Replacements in a minibinder against a Cardiobacterium endonuclease domain-containing protein

An exposed helical leucine, ringed by binder side chains in the starting model, marked this site on the target, an endonuclease domain-containing protein from Cardiobacterium. The binder had 91 residues in three helices, with the first and third facing the target. All structures and outcomes below were computed, so experiments might show different effects on binding.

Target sequence: MRTRRNEKLQDYAQTLRHNMTDTERCLWQKIRGGQRGNIKFRRQYVIGNYIADFAAPEIHLIIELDGGQHAERQFYDQQRSLFLQSQGYRVLRFWNHDVLQRTDAVLAEILKYCAI

Starting binder: KALKKLEKAAKQLRKDLLAVIKLALKDGDFDGVDEKFFDKIEKQMKKFKAAIKAIGKAGKKKKVKKYKKRYKEYKKIFKDVKKMYKEAKKQ

This is the structural model for those sequences.
């Protein structure tokens, strides 16, 4: 049993979690640190075999950023959404251009679920 | 359009690599990992490399340098994880 293998795998996972796209970085800077209603958001949150772009588990909220869709991926996105909904999650999807160009509207939509 | 494809390819490759690593950490010996999943990741790496070339033809030199460095990093991670998988499944 090799703890060095697991440590290296954990280091790789940390590296991957910190390699955000420009769109992810833009949104993360606006929602991190509990700055939206004291709600803790997490990046690259693992649920089952899926990884969400952002999650606030305590309010069962998932945020997905999308640059566009191909036909092959529409089926995979449906299976993912059904699974997340079966786990009690609400999934909000935003276009990358809306996050970058209409950031305030995106934040307003997210805030609907943060104030309880 | 070319930048949009690049960001999507980079994001998908990152997610697939994280999924394999998380499964390996959870199960300890890659029991939940199908060998075909590594073929999927290899296809995603080809898409990412092609997307980097596309923005180079659009004159985005700084972004090309950034994403080439990221591609090399992800390729190293993929190779190491695949090697760990093969060792875990054989002897």
């Amino acid at each position: 049993m090799r703890t060095r293998r697991n440590e290296k795998l954990q280091d790789y996972a940390q590296t991957l979690r910190h390699n955000m796209t420009d769109t992810e970085r833009c949104l993360w800077q606006k929602i991190r640190g509990g700055q939206r209603g004291n709600i803790k958001f997490r990046r690259q949150y693992v649920i089952g075999n899926y990884i969400a772009d952002f999650a606030a588990p305590e309010i069962h909220l998932i945020i997905e950023l999308d640059g566009g869709q191909h036909a092959e991926r529409q089926f995979y996105d449906q299976q993912r959404s059904l699974f997340l909904q079966s786990q009690g999650y609400r999934v909000l999807r935003f276009w990358n251009h809306d996050v970058l160009q209409r950031t305030d509207a995106v934040l307003a939509e997210i805030l609907k679920y943060c104030a309880i | 359009k070319a930048l949009k494809k690049l960001e999507k390819a980079a994001k998908q490759l990152r997610k697939d690599l994280l999924a394999v690593i998380k499964l390996a950490l959870k199960d300890g010996d890659f029991d939940g990992v199908d060998e075909k999943f590594f073929d999927k990741i290899e296809k995603q790496m080809k898409k990412f490399k092609a997307a980097i070339k596309a923005i180079g033809k659009a004159g985005k030199k700084k972004k090309v340098k950034k994403y080439k460095k990221r591609y090399k990093e992800y390729k190293k991670i993929f190779k190491d994880v695949k090697k760990m998988y093969k060792e875990a499944k054989k002897q």

That leucine was target Leu16. Each binder mutant was built on and compared with the template, meaning the best design so far.

1. Lys15Ile/Leu17Tyr/Asp29His/Lys66Arg. Binder Lys15 had paired with target Asp53 and Glu64, Leu17 had touched target Leu16, and Asp29 and Lys66 had formed salt bridges with target Arg5 and Asp22, respectively. The mutant was a far poorer predicted binder. It could not be placed reliably on the target. Removing a positive charge from between two acids was one plausible cause.

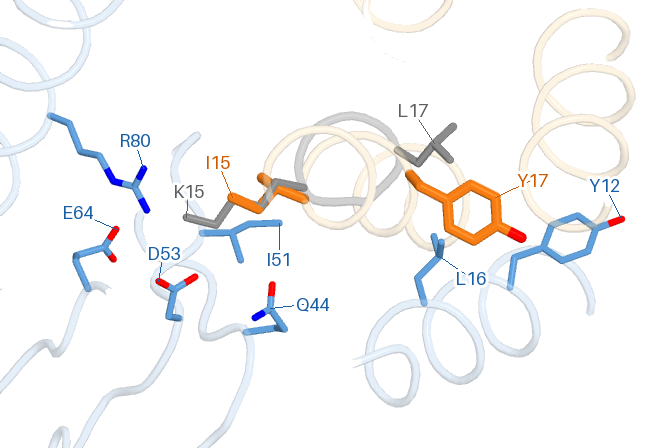
Lys15Ile and Leu17Tyr, overlaid on the earlier pose near target Leu16, Asp53 and Glu64, with old side chains gray, new ones orange and target residues blue. In every panel, a dashed line is a polar contact in that particular model; a bond that most other predictions lack is treated as absent in the text.

2. Lys22Val. This lysine on binder helix 1 had rested against target Val46, close to the positive target Arg17. The replacement was predicted to be advantageous and entered the template. Valine kept the Val46 contact, so the gain probably came from removing charge repulsion while preserving nonpolar packing.

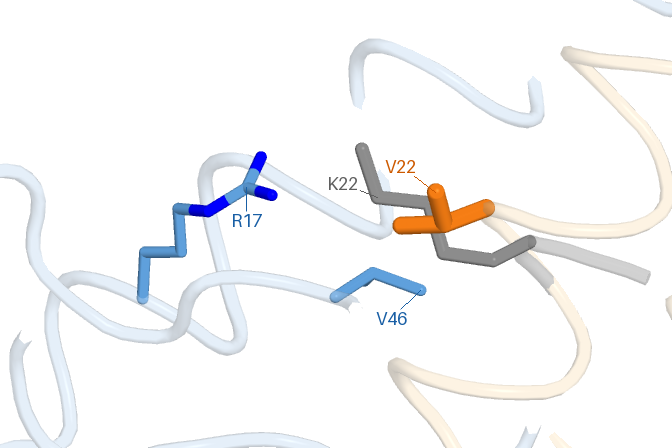
Lys22Val beside target Arg17 and Val46.

3. Asp29Glu/Glu73Asn. Binder loop residue Asp29 had only grazed target Arg2 and Arg5 in this template, while Glu73 on helix 3 had touched target Thr15 and hydrogen-bonded to Asn19. The pair was predicted to be tolerated and was not kept. The longer Glu29 reached a salt bridge with target Arg2, whereas the shorter Asn73 lost the hydrogen bond, so the effects may have cancelled.

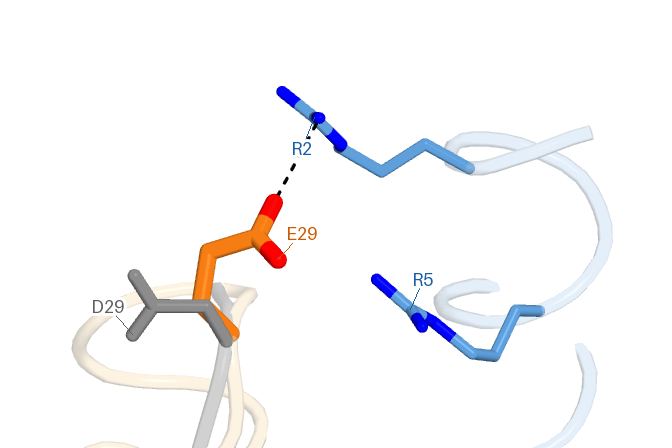
Asp29Glu with target Arg2 and Arg5.

4. Arg14Thr/Leu18Asp/Ala19Met/Asp80Leu. Binder Arg14 had bonded to target Glu24, Gln44 and the Asn19 backbone, and Leu18 had nestled among target Ala13, Leu16, Arg17, Gln44 and Ile51. Binder Ala19 had touched target Ile51, and Asp80 had hydrogen-bonded to target Tyr12. The set was predicted to be severely damaging. No dependable binding arrangement emerged. Burying a carboxylate at position 18 and dismantling the arginine's network were the likeliest causes.

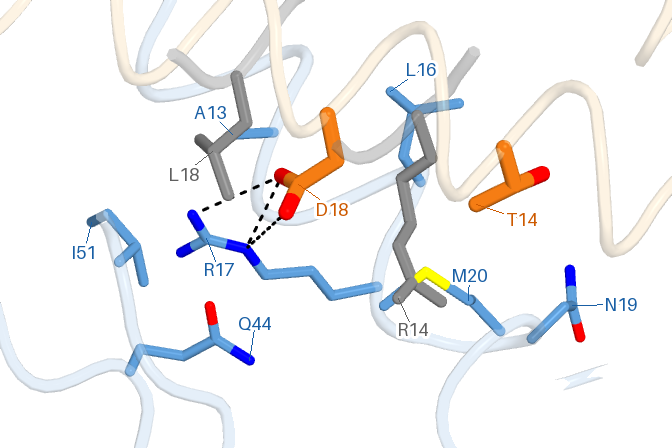
Leu18Asp and Arg14Thr among target Ala13, Leu16, Asn19, Gln44 and Ile51.

5. Arg14Gln/Ile21Trp/Lys40Tyr/Met84Trp. Besides the same arginine, this changed binder Ile21, which had lain against target Leu9 and Tyr12, Lys40 on helix 2, which had brushed target Tyr76, and Met84, which had covered target Arg5, Lys8 and Leu9. A far poorer predicted binder resulted. The aromatics all found contacts, but Gln14 lacked the salt bridge, the binder shifted, and its Lys11 lost target Asp53 and Leu65. Extra bulk apparently could not make up for those polar anchors, and may have dislodged them.

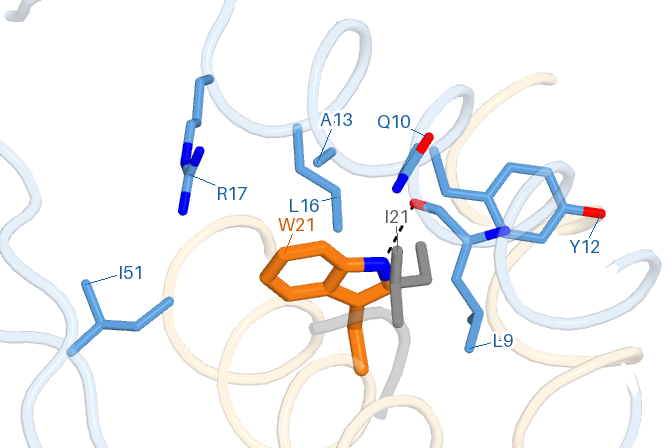
Ile21Trp near target Leu9, Tyr12, Ala13 and Leu16.

6. Lys8His/Leu17Tyr/Tyr74Phe/Asp80Ser. Binder Lys8 had touched target Arg73 and bonded to the Gly68 backbone. Binder Leu17 and Tyr74 had flanked target Leu16, and Tyr74 and Asp80 had hydrogen-bonded to target Asn19 and Tyr12, respectively. The combination was predicted to be highly damaging. The model gave no trustworthy complex to inspect. Lost hydrogen bonds or crowding by Tyr17, shared with the first mutant, could have been responsible.

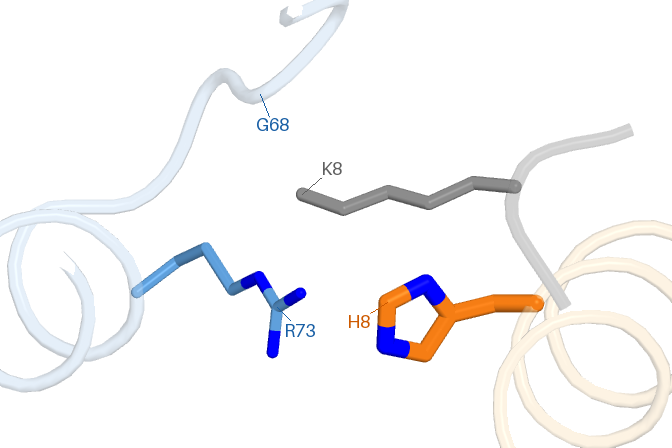
Lys8His beside target Gly68 and Arg73.

7. Lys1Ser/Ala19Leu. The binder's terminal lysine had made no lasting contact, and Ala19 had reached only target Ile51. This mutant was a better predicted binder and became the template. Leu19 spread across target Val46, Asn49 and Ile51, while Ser1 stayed free. Fuller coverage of that largely nonpolar patch was the probable reason, although the leucine was not tested alone.

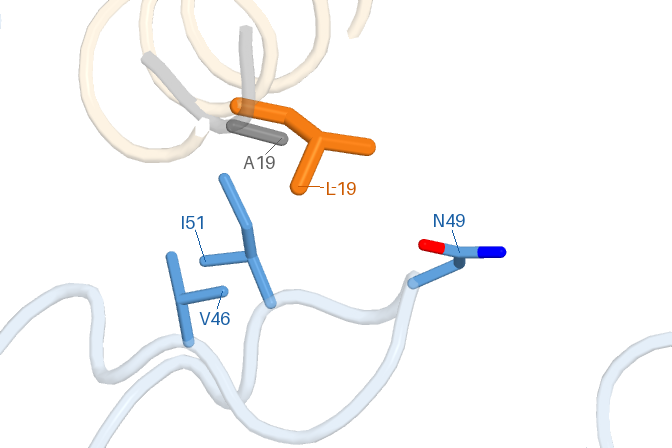
Ala19Leu against target Val46, Asn49 and Ile51.

8. Lys4Tyr/Ile21Asn. Binder Lys4 had bonded to the backbone of target Gly67, and Ile21 had contacted target Leu9 and Tyr12. Predicted to be tolerated, the pair left the template unchanged. Tyr4 found no steady partner, but Asn21 hydrogen-bonded to the target Leu9 backbone, which may have offset the lost packing.

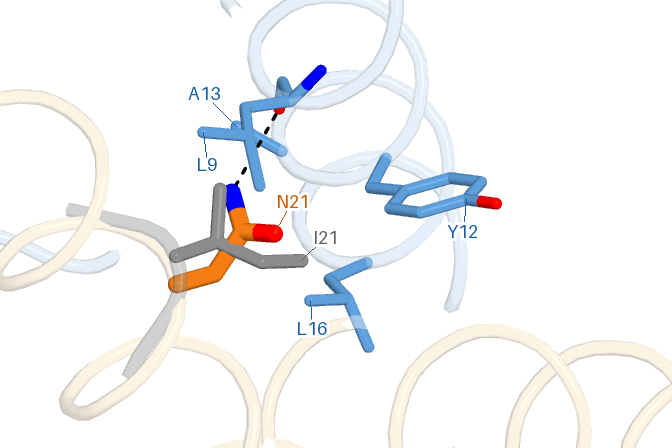
Ile21Asn with target Leu9, Tyr12, Ala13 and Leu16.

9. Gly28Trp. The backbone of this binder loop glycine had hydrogen-bonded to target Arg5. The mutant was neither a better nor a poorer predicted binder and was set aside. The bond disappeared and tryptophan made no stable contact, suggesting that little depended on this position.

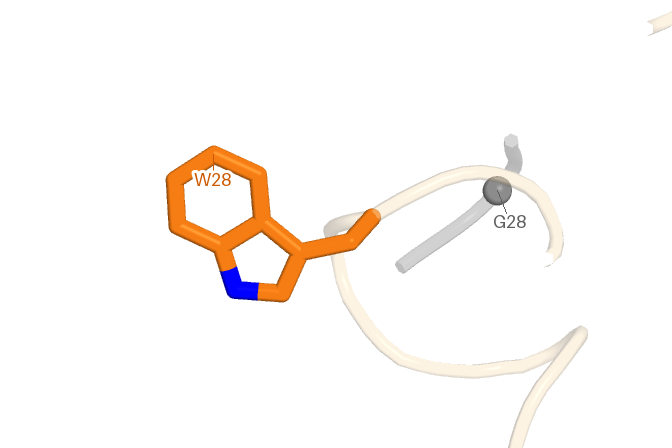
Gly28Trp, with the old binder overlaid on the new pose and no target residue near enough to draw.

10. Ala24Tyr/Tyr74Trp. Binder Ala24 had scarcely reached target Leu9, while Tyr74 had engaged target Leu16 and Asn19. These replacements were predicted to be tolerated and were not carried forward. Trp74 reproduced the tyrosine's packing and hydrogen bond, and Tyr24 engaged target Arg5 and Leu9. Losses elsewhere, including the salt bridge from binder Lys11 to target Glu24, perhaps balanced the gains.

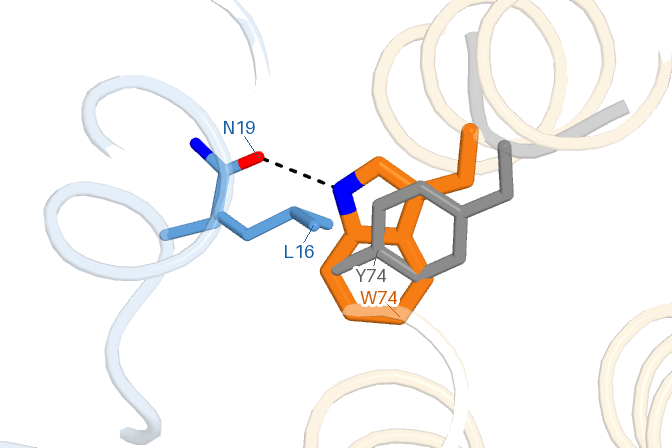
Tyr74Trp beside target Leu16 and Asn19.

11. Lys11Thr/Arg14Asn/Leu25Phe/Ile77Val. Binder Lys11 and Arg14 had both paired with target Glu24, the lysine also with Asp53. Binder Leu25 had sat on target Asn6, Leu9 and Gln10, and Ile77 on target Tyr12 and Leu16. The result was a poorer predicted binder. Phe25 kept the same neighbors, but Val77 fell short of target Leu16, and neither Thr11 nor Asn14 could form salt bridges. Losing the charge pairs probably outweighed the hydrogen bonds Asn14 made.

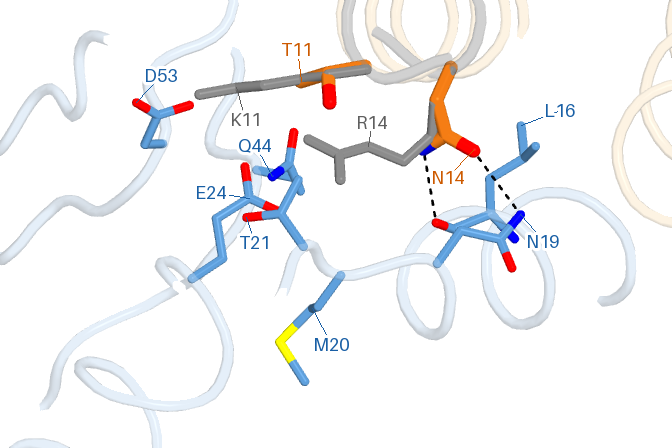
Arg14Asn and Lys11Thr near target Leu16, Asn19, Glu24 and Asp53.

12. Arg14Lys/Leu19Ile. Binder Arg14 had linked target Asn19, Glu24 and Gln44, and Leu19 had spanned target Val46, Asn49 and Ile51. The pair was predicted to be damaging. Lys14 kept the salt bridge but lost the hydrogen bond to target Gln44, and Ile19 touched only target Ile51. Arginine's additional hydrogen-bond donors, leucine's shape, or both seemed to matter.

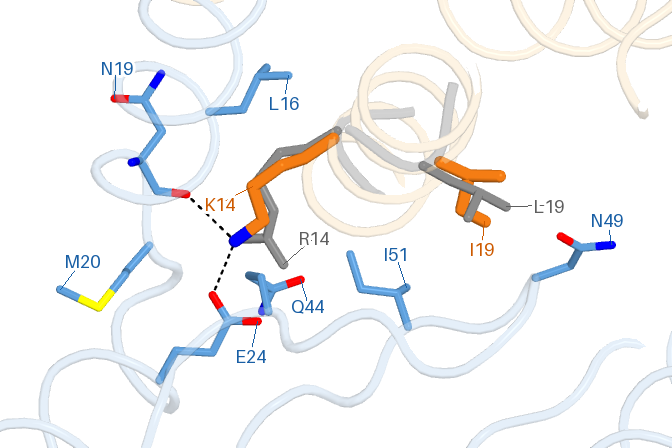
Arg14Lys and Leu19Ile with target Glu24, Gln44, Asn49 and Ile51.

13. Leu3Tyr/Glu7Gln/Lys8Glu/Phe38Met. Binder Glu7 had sat near the likewise negative target Asp22, Lys8 had skimmed target His70, and Leu3 and Phe38 had lacked steady target contacts. A better predicted binder emerged and took over as the template. Tyr3 and Gln7 both hydrogen-bonded to target Asp22, Glu8 bonded to target Asn96, and Met38 stayed off the interface. Trading repulsion for hydrogen bonds early in helix 1 was a reasonable explanation, though no single replacement could be credited.

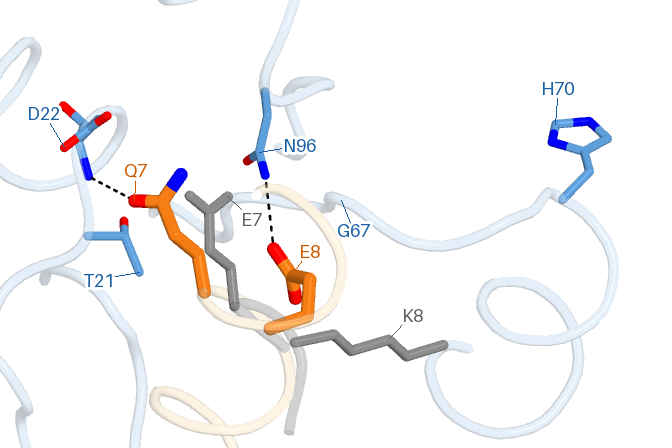
Lys8Glu and Glu7Gln near target Thr21, Asp22, Gly67 and Asn96.

14. Gln7Lys/Leu18Arg/Leu19Val/Leu25Ile. Binder Gln7 had held target Thr21 and Asp22, Leu18 had lain between target Leu16 and Ile51, Leu19 had touched target Asn49 and Ile51, and Leu25 had covered target Asn6, Leu9 and Gln10. Together the replacements were predicted to be damaging. Lys7 and Tyr3 came away from target Asp22, and Ile25 lost target Asn6. Arg18 gained backbone hydrogen bonds but brought a positive charge beside target Arg17, which likely added to the cost.

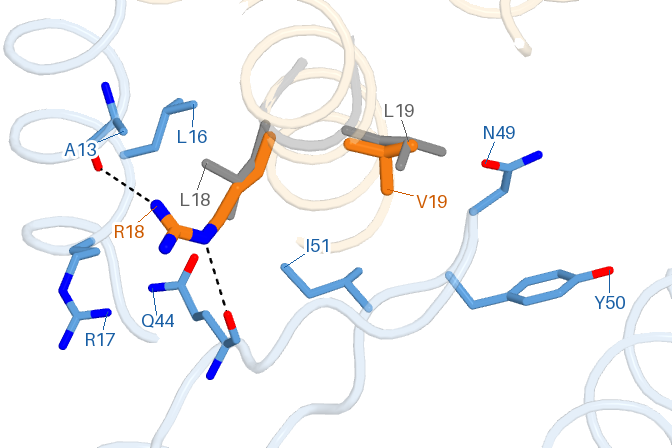
Leu18Arg and Leu19Val among target Ala13, Arg17, Gln44, Asn49 and Ile51.

15. Lys5Gly. This lysine early in binder helix 1 had no regular partner on the target. Its replacement was predicted to be tolerated, and the template stayed as it was. Glycine made no contact either, and its usual cost to a helix may have mattered little so near the terminus.

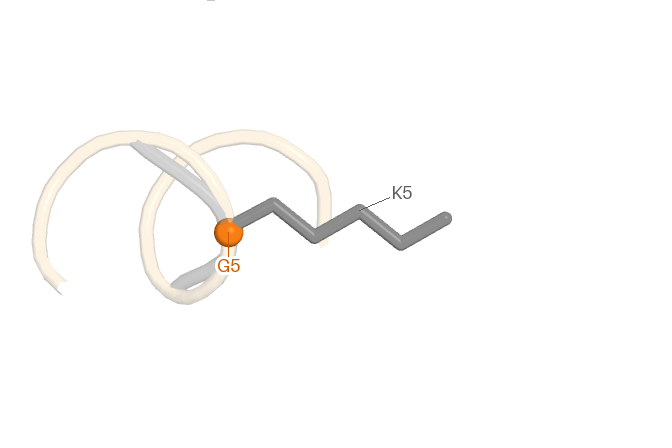
Lys5Gly, with no target residue close enough to show.

16. Lys15Arg/Glu73Asn. Binder Lys15 had bonded to target Asp53 and the Ile51 backbone, while Glu73 had only lightly touched target Thr15 and Asn19. The mutant was a comparable predicted binder and was not adopted. Arg15 lost the backbone bond and approached target Arg73, but kept the Asp53 salt bridge, suggesting that positive charge was the main requirement here.

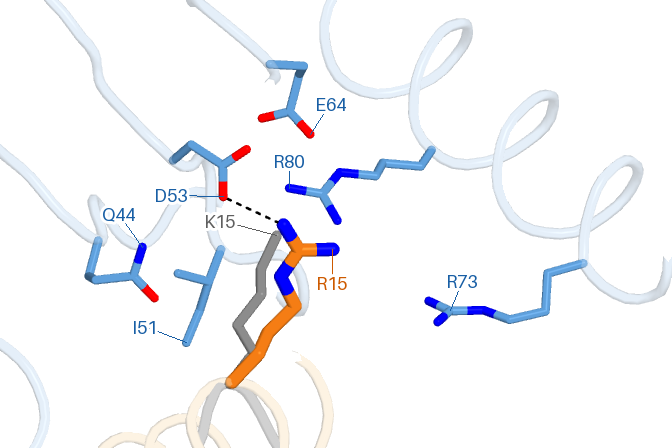
Lys15Arg with target Ile51, Asp53, Glu64, Arg73 and Arg80.

17. Lys4Glu/Lys5Gly/Phe37Gln/Ala88Asp. None of these binder residues had held a steady target contact in the template. The set was predicted to be advantageous and was kept. Only Asp88, late in helix 3, gained a partner, forming a salt bridge with target Arg5. Binder Gly28 and Phe30 also picked up target Arg2 and Leu9, respectively. A closer fit to the target's basic N-terminal helix may explain the gain, although the other replacements could have acted indirectly.

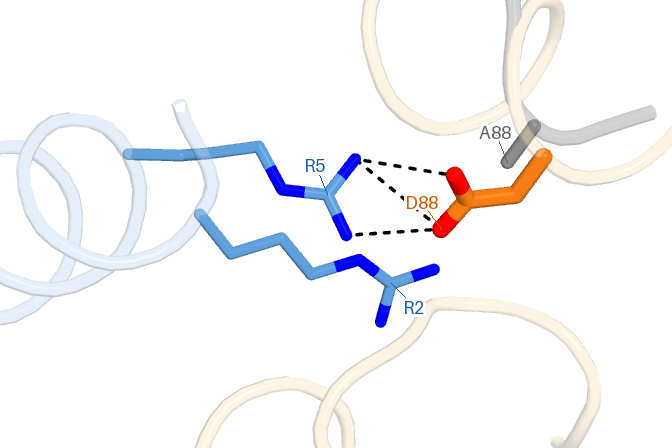
Ala88Asp near target Arg2 and Arg5.

That mutant was the overall best and a far better predicted binder than the start, carrying Lys1Ser/Leu3Tyr/Lys4Glu/Lys5Gly/Glu7Gln/Lys8Glu/Ala19Leu/Lys22Val/Phe37Gln/Phe38Met/Ala88Asp. Its interface was modelled with confidence.

Final binder: SAYEGLQEAAKQLRKDLLLVIVLALKDGDFDGVDEKQMDKIEKQMKKFKAAIKAIGKAGKKKKVKKYKKRYKEYKKIFKDVKKMYKEDKKQ

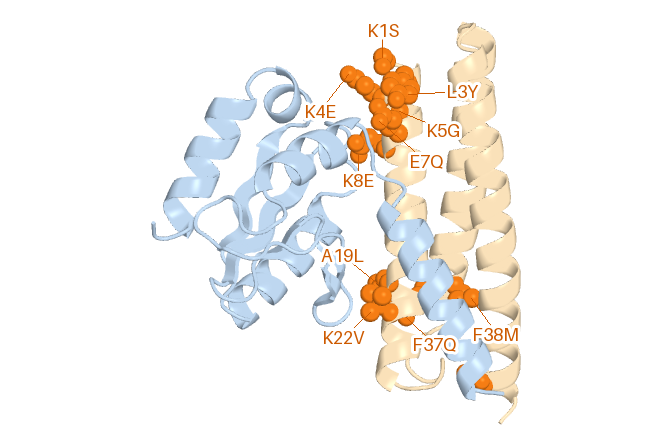
The final complex, with the target pale blue, the binder pale orange and side chains that differ from the start as orange spheres.

The predictions favored nonpolar packing around target Leu16 from binder Leu17, Leu18, Ile77 and a hydrogen-bonding aromatic at 74, with Leu19 and Val22 over target Val46. Beside this core, they favored binder Lys11, Arg14 and a positive residue at 15 facing target Glu24, Asp53 and Glu64. At the edges, they preferred neutral hydrogen-bonding side chains at binder positions 3 and 7, and acids at 8 and 88. They disfavored mutants that put charge at position 18, tyrosine at 17 or another residue in place of Arg14, and they improved when like charges were removed near target Arg17 and Asp22. Most of these preferences were inferred from combined replacements, and only Lys22Val showed a predicted gain on its own.